A phenylalanine beside a proline, in a surface loop of the nodulation protein NodN from Alphaproteobacteria, marked the site for this 87-residue helical minibinder.

Target sequence: MTVNLDQLHELIGEDLAPSSWILVDQEMISAFGRLTGDEQFIHMDPERARDATPFGGTIAHGFLTLSLASRMALEAQPKIQGQTMGVNYGFDRVRFLHPVASGKRVRGRFSLSEILPKGRGRVLLNYAFSIEIEEEETPALSAQWLTLFYFEEDI

Starting binder: GEEALVKKAREYLEEIQEKDLSQSQKVSYIHMLFLMYLPAAEQGITAETLRELISIFEKMLPYFDEKHRPVVEKVIEILRKELERVQ

All structures were modelled, and every effect on binding was a computed judgement of the predicted interface, not a measurement.

The binder's second helix lay across the target's Pro54 and Phe55, reaching Thr138 at one end and Phe41 and Ile42 at the other. Its fourth helix met target residues Ala52 to Pro54. Each variant carried swaps in the binder and was compared with the baseline, the best design up to that point.

Lys74→Arg + Ile78→Val altered the fourth helix, where the lysine rested on the target's Pro54 and the isoleucine on Ala52 and Thr53. The variant ranked lower. Arginine added hydrogen bonds to the target backbone at Arg50 and Asp51, but the shorter valine no longer reached Thr53. The lost packing may have outweighed the new bonds.

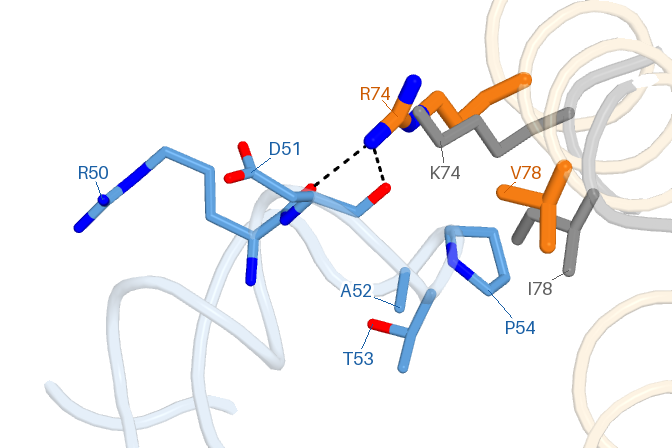
Lys74→Arg + Ile78→Val near target Arg50 to Pro54, with old side chains gray, new ones orange and target residues blue. Throughout, dashed lines are the polar contacts of just the one model drawn; the description keeps to bonds found in a majority of the models.

Lys74→Asn + Val75→Arg replaced neighbours that both leaned on the target's Pro54. The modelled interface deteriorated sharply. Neither new residue could be placed reliably, so the contacts offered no explanation.

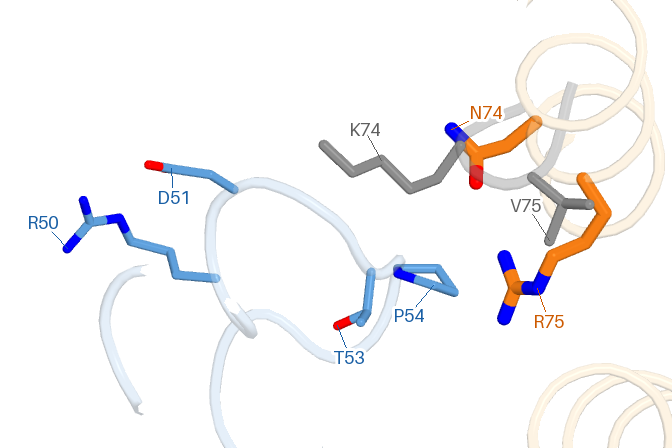
Lys74→Asn + Val75→Arg beside target Asp51, Thr53 and Pro54.

His31→Tyr + Met32→Asn changed the second helix, where the histidine sat against the target's Phe55 and Pro99 and the methionine grazed Phe96. The pair was predicted to strengthen binding and became the baseline. Tyrosine kept the histidine's partners and added Pro54 and His98, while asparagine only brushed Phe96 and Leu97. The binder's Ser24 and Ser28 also gained hydrogen bonds to target Glu136 and His98, respectively. The larger ring plausibly bridged two target loops better, though neither swap was tested alone.

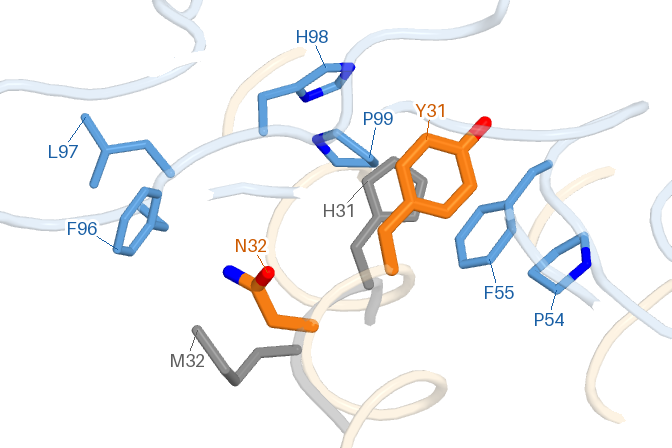
His31→Tyr + Met32→Asn among target Pro54, Phe55 and Phe96 to Pro99.

Leu35→Ile + Lys74→Ala replaced a leucine lying on the target's Phe55 and a lysine that touched Pro54 and, in this baseline, hydrogen-bonded to the Asp51 backbone. The variant ranked far lower. Isoleucine still met Phe55 and alanine still met Pro54, but the hydrogen bond was gone. That loss, or a poorer fit of β-branched isoleucine in the helix, may have been responsible.

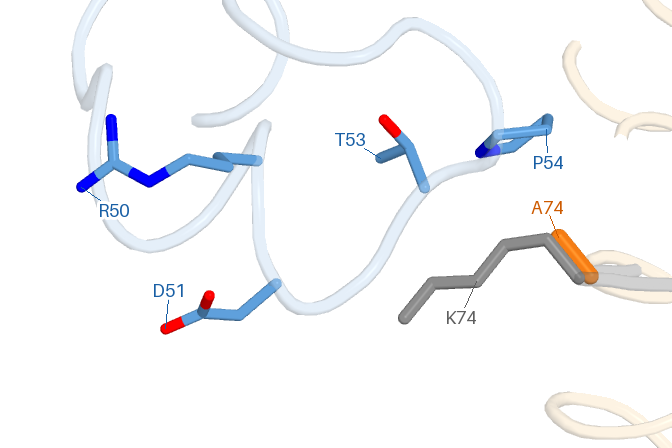
Lys74→Ala next to target Asp51, Thr53 and Pro54.

In Ser28→Met + Ile78→Thr, the outgoing serine had bonded to the target's His98 and the isoleucine had covered Ala52 and Thr53. This was a much poorer predicted binder. Methionine settled against target Leu97, threonine scarcely reached Ala52, and the binder's Ser24 lost its bonds to Glu136 and Thr138. Added bulk on one helix and thinner packing on the other may have shifted the binder.

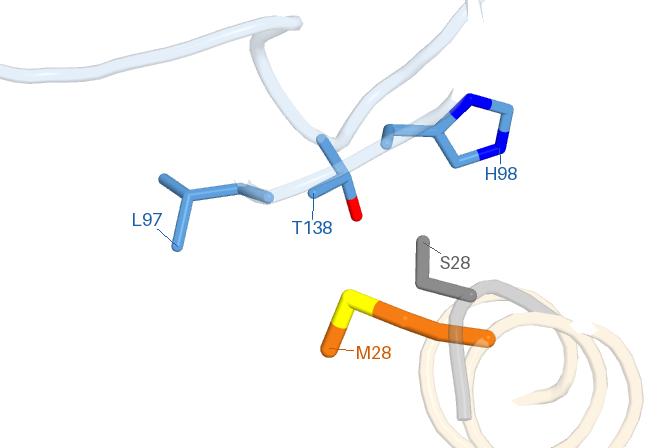
Ser28→Met with target Leu97, His98 and Thr138.

Tyr31→Lys + Asn32→Glu exchanged the ring spanning the target's Pro54, Phe55, His98 and Pro99, along with an asparagine that skimmed Phe96 and Leu97. The swaps were predicted to be harmful. Lysine retained only Phe55 and Pro99, and glutamate found no lasting partner. A flexible chain probably covered this patch less well than a flat ring.

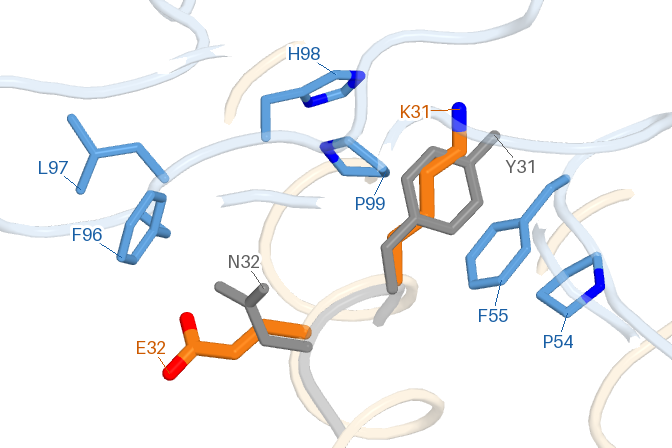
Tyr31→Lys + Asn32→Glu facing target Pro54, Phe55 and Phe96 to Pro99.

Phe34→Ile + Leu38→Ile involved a phenylalanine lying across the target's Thr53, Pro54 and Phe55, and a leucine on Phe41. The modelled interface deteriorated markedly. Binder Ile38 kept its partner, but Ile34 held only Pro54, which the binder's Val71 now touched too. The smaller side chain at position 34 seemed unable to cover the loop, despite being hydrophobic.

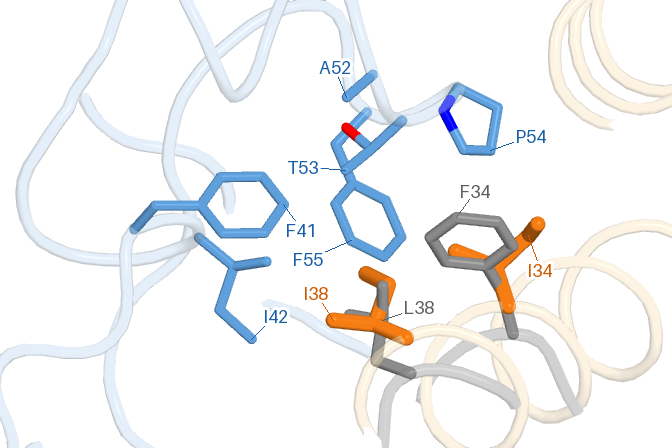
Phe34→Ile + Leu38→Ile near target Phe41, Ile42 and Ala52 to Phe55.

Ser24→Glu + Tyr31→Glu introduced acids where serine had bonded to the target's Glu136 and Thr138 and tyrosine had bridged its Phe55 and His98 loops. The variant ranked far lower. Binder Glu24 bonded to the backbone of target Glu137 but sat close to its negative charge. Glu31 bonded to target His98 and gave up Pro54, while the binder's Ser28 lost its own His98 bond. Charge repulsion and reduced packing were both plausible causes.

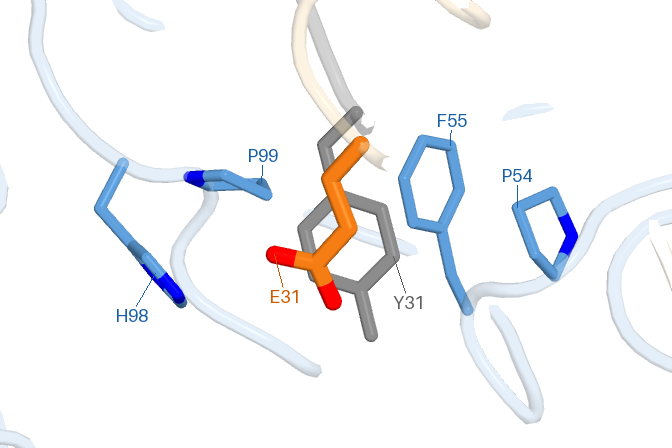
Tyr31→Glu amid target Pro54, Phe55, His98 and Pro99.

Ser24→Asn + Lys74→Asn replaced the hydrogen-bonding partners of the target's Glu136 and Thr138 on one side and its Asp51 backbone on the other. This was predicted to weaken binding greatly. Both asparagines made only glancing contact, the first with target Glu137 and Thr138, the second with Thr53 and Pro54. Polarity was apparently insufficient without suitable length and geometry.

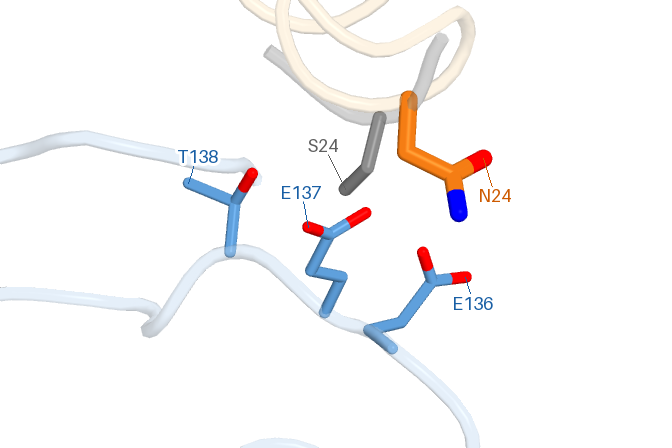
Ser24→Asn beside target Glu136, Glu137 and Thr138.

Ser22→His + Leu38→Phe changed a loop serine that grazed the target's Glu137 and the leucine on Phe41. The result was a far poorer predicted binder. Histidine stayed marginal, and phenylalanine reached target Ile42 as well as Phe41, but the binder's Ser24 lost its Glu136 bond. Either larger side chain might have disturbed how the second helix sat.

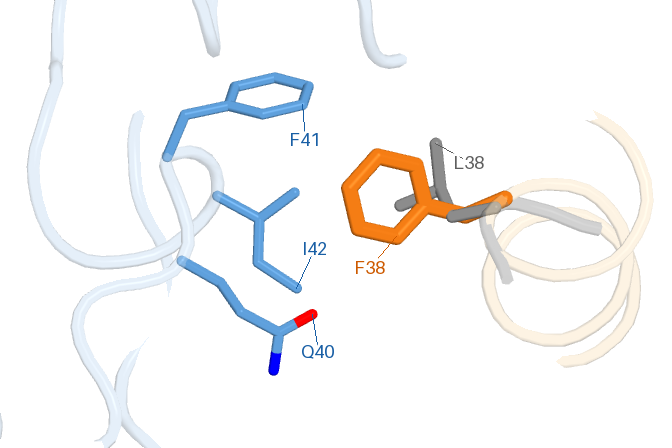
Leu38→Phe with target Gln40, Phe41 and Ile42.

Ser22→Gln + Leu38→Arg replaced the same residues, by the target's Glu137 and Phe41. The variant fell far below the baseline in rank. Glutamine hardly engaged, while arginine left Phe41 to bond with target Gln40 and rest on Ile42. The binder's Ser24 and Ser28 lost their bonds to Glu136 and His98, suggesting that gains at one end of the helix came at the other's expense.

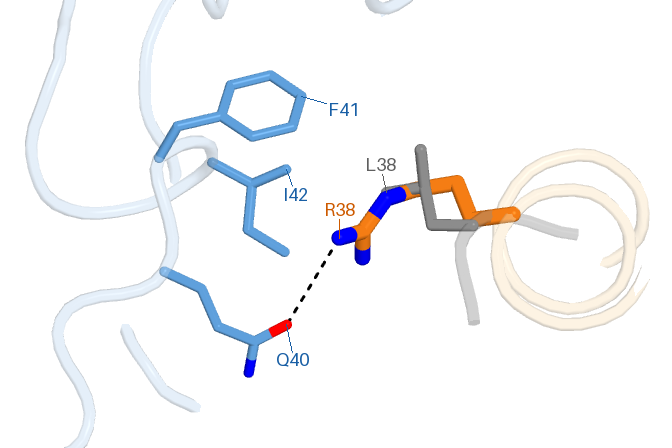
Leu38→Arg alongside target Gln40, Phe41 and Ile42.

Tyr31→His + Phe34→Ile altered both rings that shared the target's Pro54 and Phe55. The combination was predicted to be very harmful. Histidine lost target Pro54 and isoleucine lost Thr53. The binder's Val71 picked up Pro54, and its Ser24 traded bonds with Glu136 and Thr138 for bonding to Glu137. The smaller side chains probably let the helix settle differently.

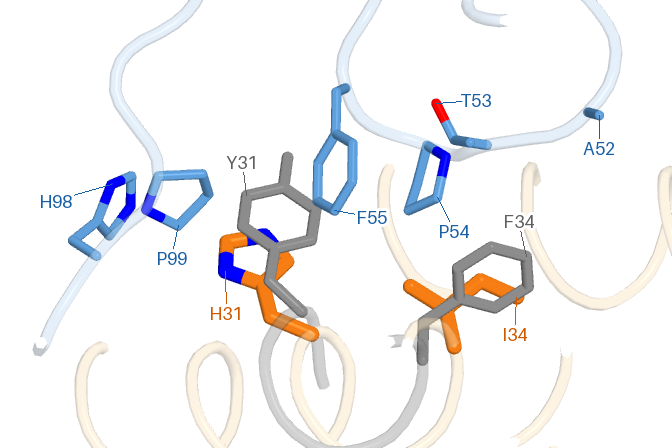
Tyr31→His + Phe34→Ile near target Ala52 to Phe55, His98 and Pro99.

Tyr31→Lys + Lys74→Glu replaced the ring between the target's Phe55 and His98 loops and the lysine bonded to its Asp51 backbone. The variant ranked lower. Binder Lys31 missed target Pro54 and His98, while Glu74 kept Pro54 but could not donate the hydrogen bond. Binder Asn32 gained a bond to the Leu97 backbone, whereas Ser24 lost target Glu136 and Ile78 lost target Ala52. Reduced packing likely contributed. The drop was milder than with Leu35→Ile + Lys74→Ala, so the missing Asp51 bond alone probably did not explain that earlier result.

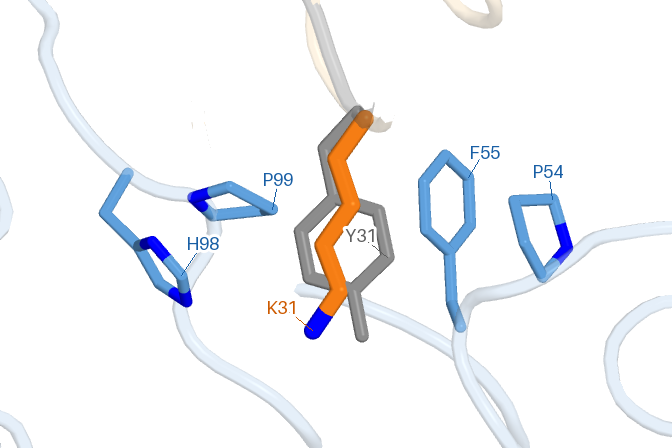
Tyr31→Lys among target Pro54, Phe55, His98 and Pro99.

Gln25→Lys + Phe64→Leu changed a second-helix glutamine that brushed the target's Thr138 and a loop phenylalanine with no consistent target contact. The modelled interface improved, and this variant became the baseline. Neither new residue engaged more than its predecessor, although binder Asn32 gained a bond to the Leu97 backbone and binder Leu38 came off Phe41. Direct contacts did not explain the gain. Lysine may have complemented the target's acidic Glu136 and Glu137 from a distance.

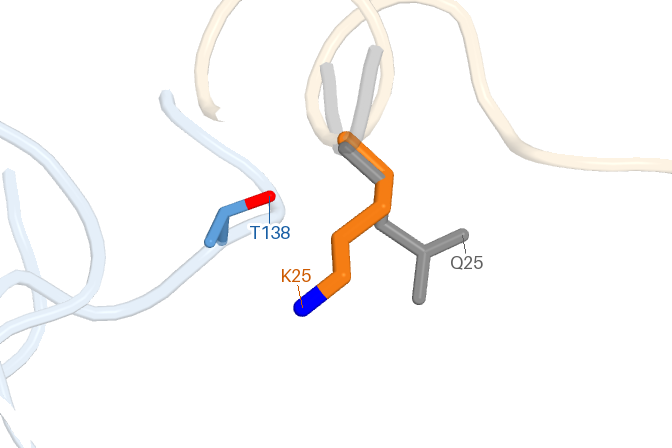
Gln25→Lys next to target Thr138.

Ser28→Gly + Ile78→Thr removed the hydroxyl bonded to the target's His98 and shortened the side chain on Ala52 and Thr53. The pair was predicted to weaken binding substantially. Both new residues made only faint contact, and binder Asn32 lost its Leu97 bond. New packing of binder Leu38 on Ile42 and Lys74 on Thr53 did not compensate. Glycine may have loosened the helix, and polar threonine probably suited its patch less than isoleucine.

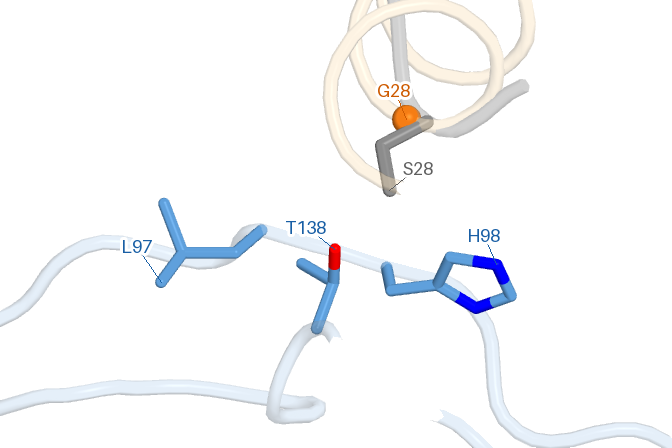
Ser28→Gly facing target Leu97, His98 and Thr138.

The best design carried Gln25→Lys + His31→Tyr + Met32→Asn + Phe64→Leu. It ranked far higher than the start, with a confidently predicted interface.

Final binder: GEEALVKKAREYLEEIQEKDLSQSKKVSYIYNLFLMYLPAAEQGITAETLRELISIFEKMLPYLDEKHRPVVEKVIEILRKELERVQ

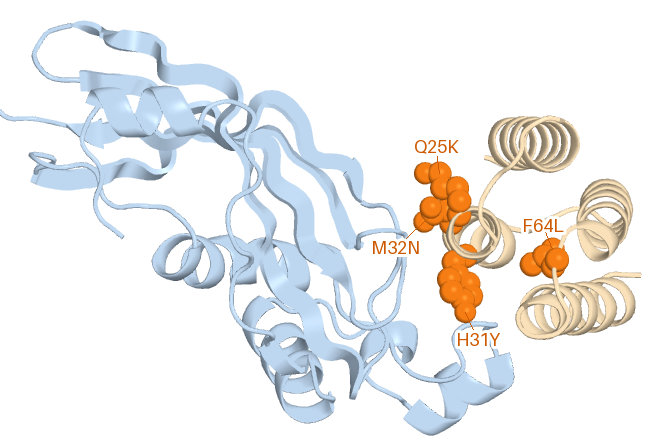
The final complex, with the target pale blue, the binder pale orange and side chains that differ from the start as orange spheres.

Overall, the predictions favored an aromatic centre on the binder: Tyr31 spanning the target's Pro54, Phe55, His98 and Pro99, and Phe34 covering Thr53 to Phe55. Around it they favored nonpolar binder residues, with Leu35 on target Phe55, Val75 on Pro54 and Ile78 on Ala52 and Thr53. The preferred polar contacts came from the binder's small Ser24, to Glu136 and Thr138, and Ser28, to His98, while its Asn32 and Lys74 bonded to the target backbone at Leu97 and Asp51.

Because swaps came in pairs, single-position preferences remained inferences. With that caveat, the predictions favored avoiding non-aromatic residues at binder positions 31 and 34, shorter ones at 78, an acid near the target's Glu137, and replacement of the serines at 24 and 28. Extra contacts around the target's Phe41 and Ile42 brought no predicted gain when hydrogen bonds elsewhere along the helix were lost.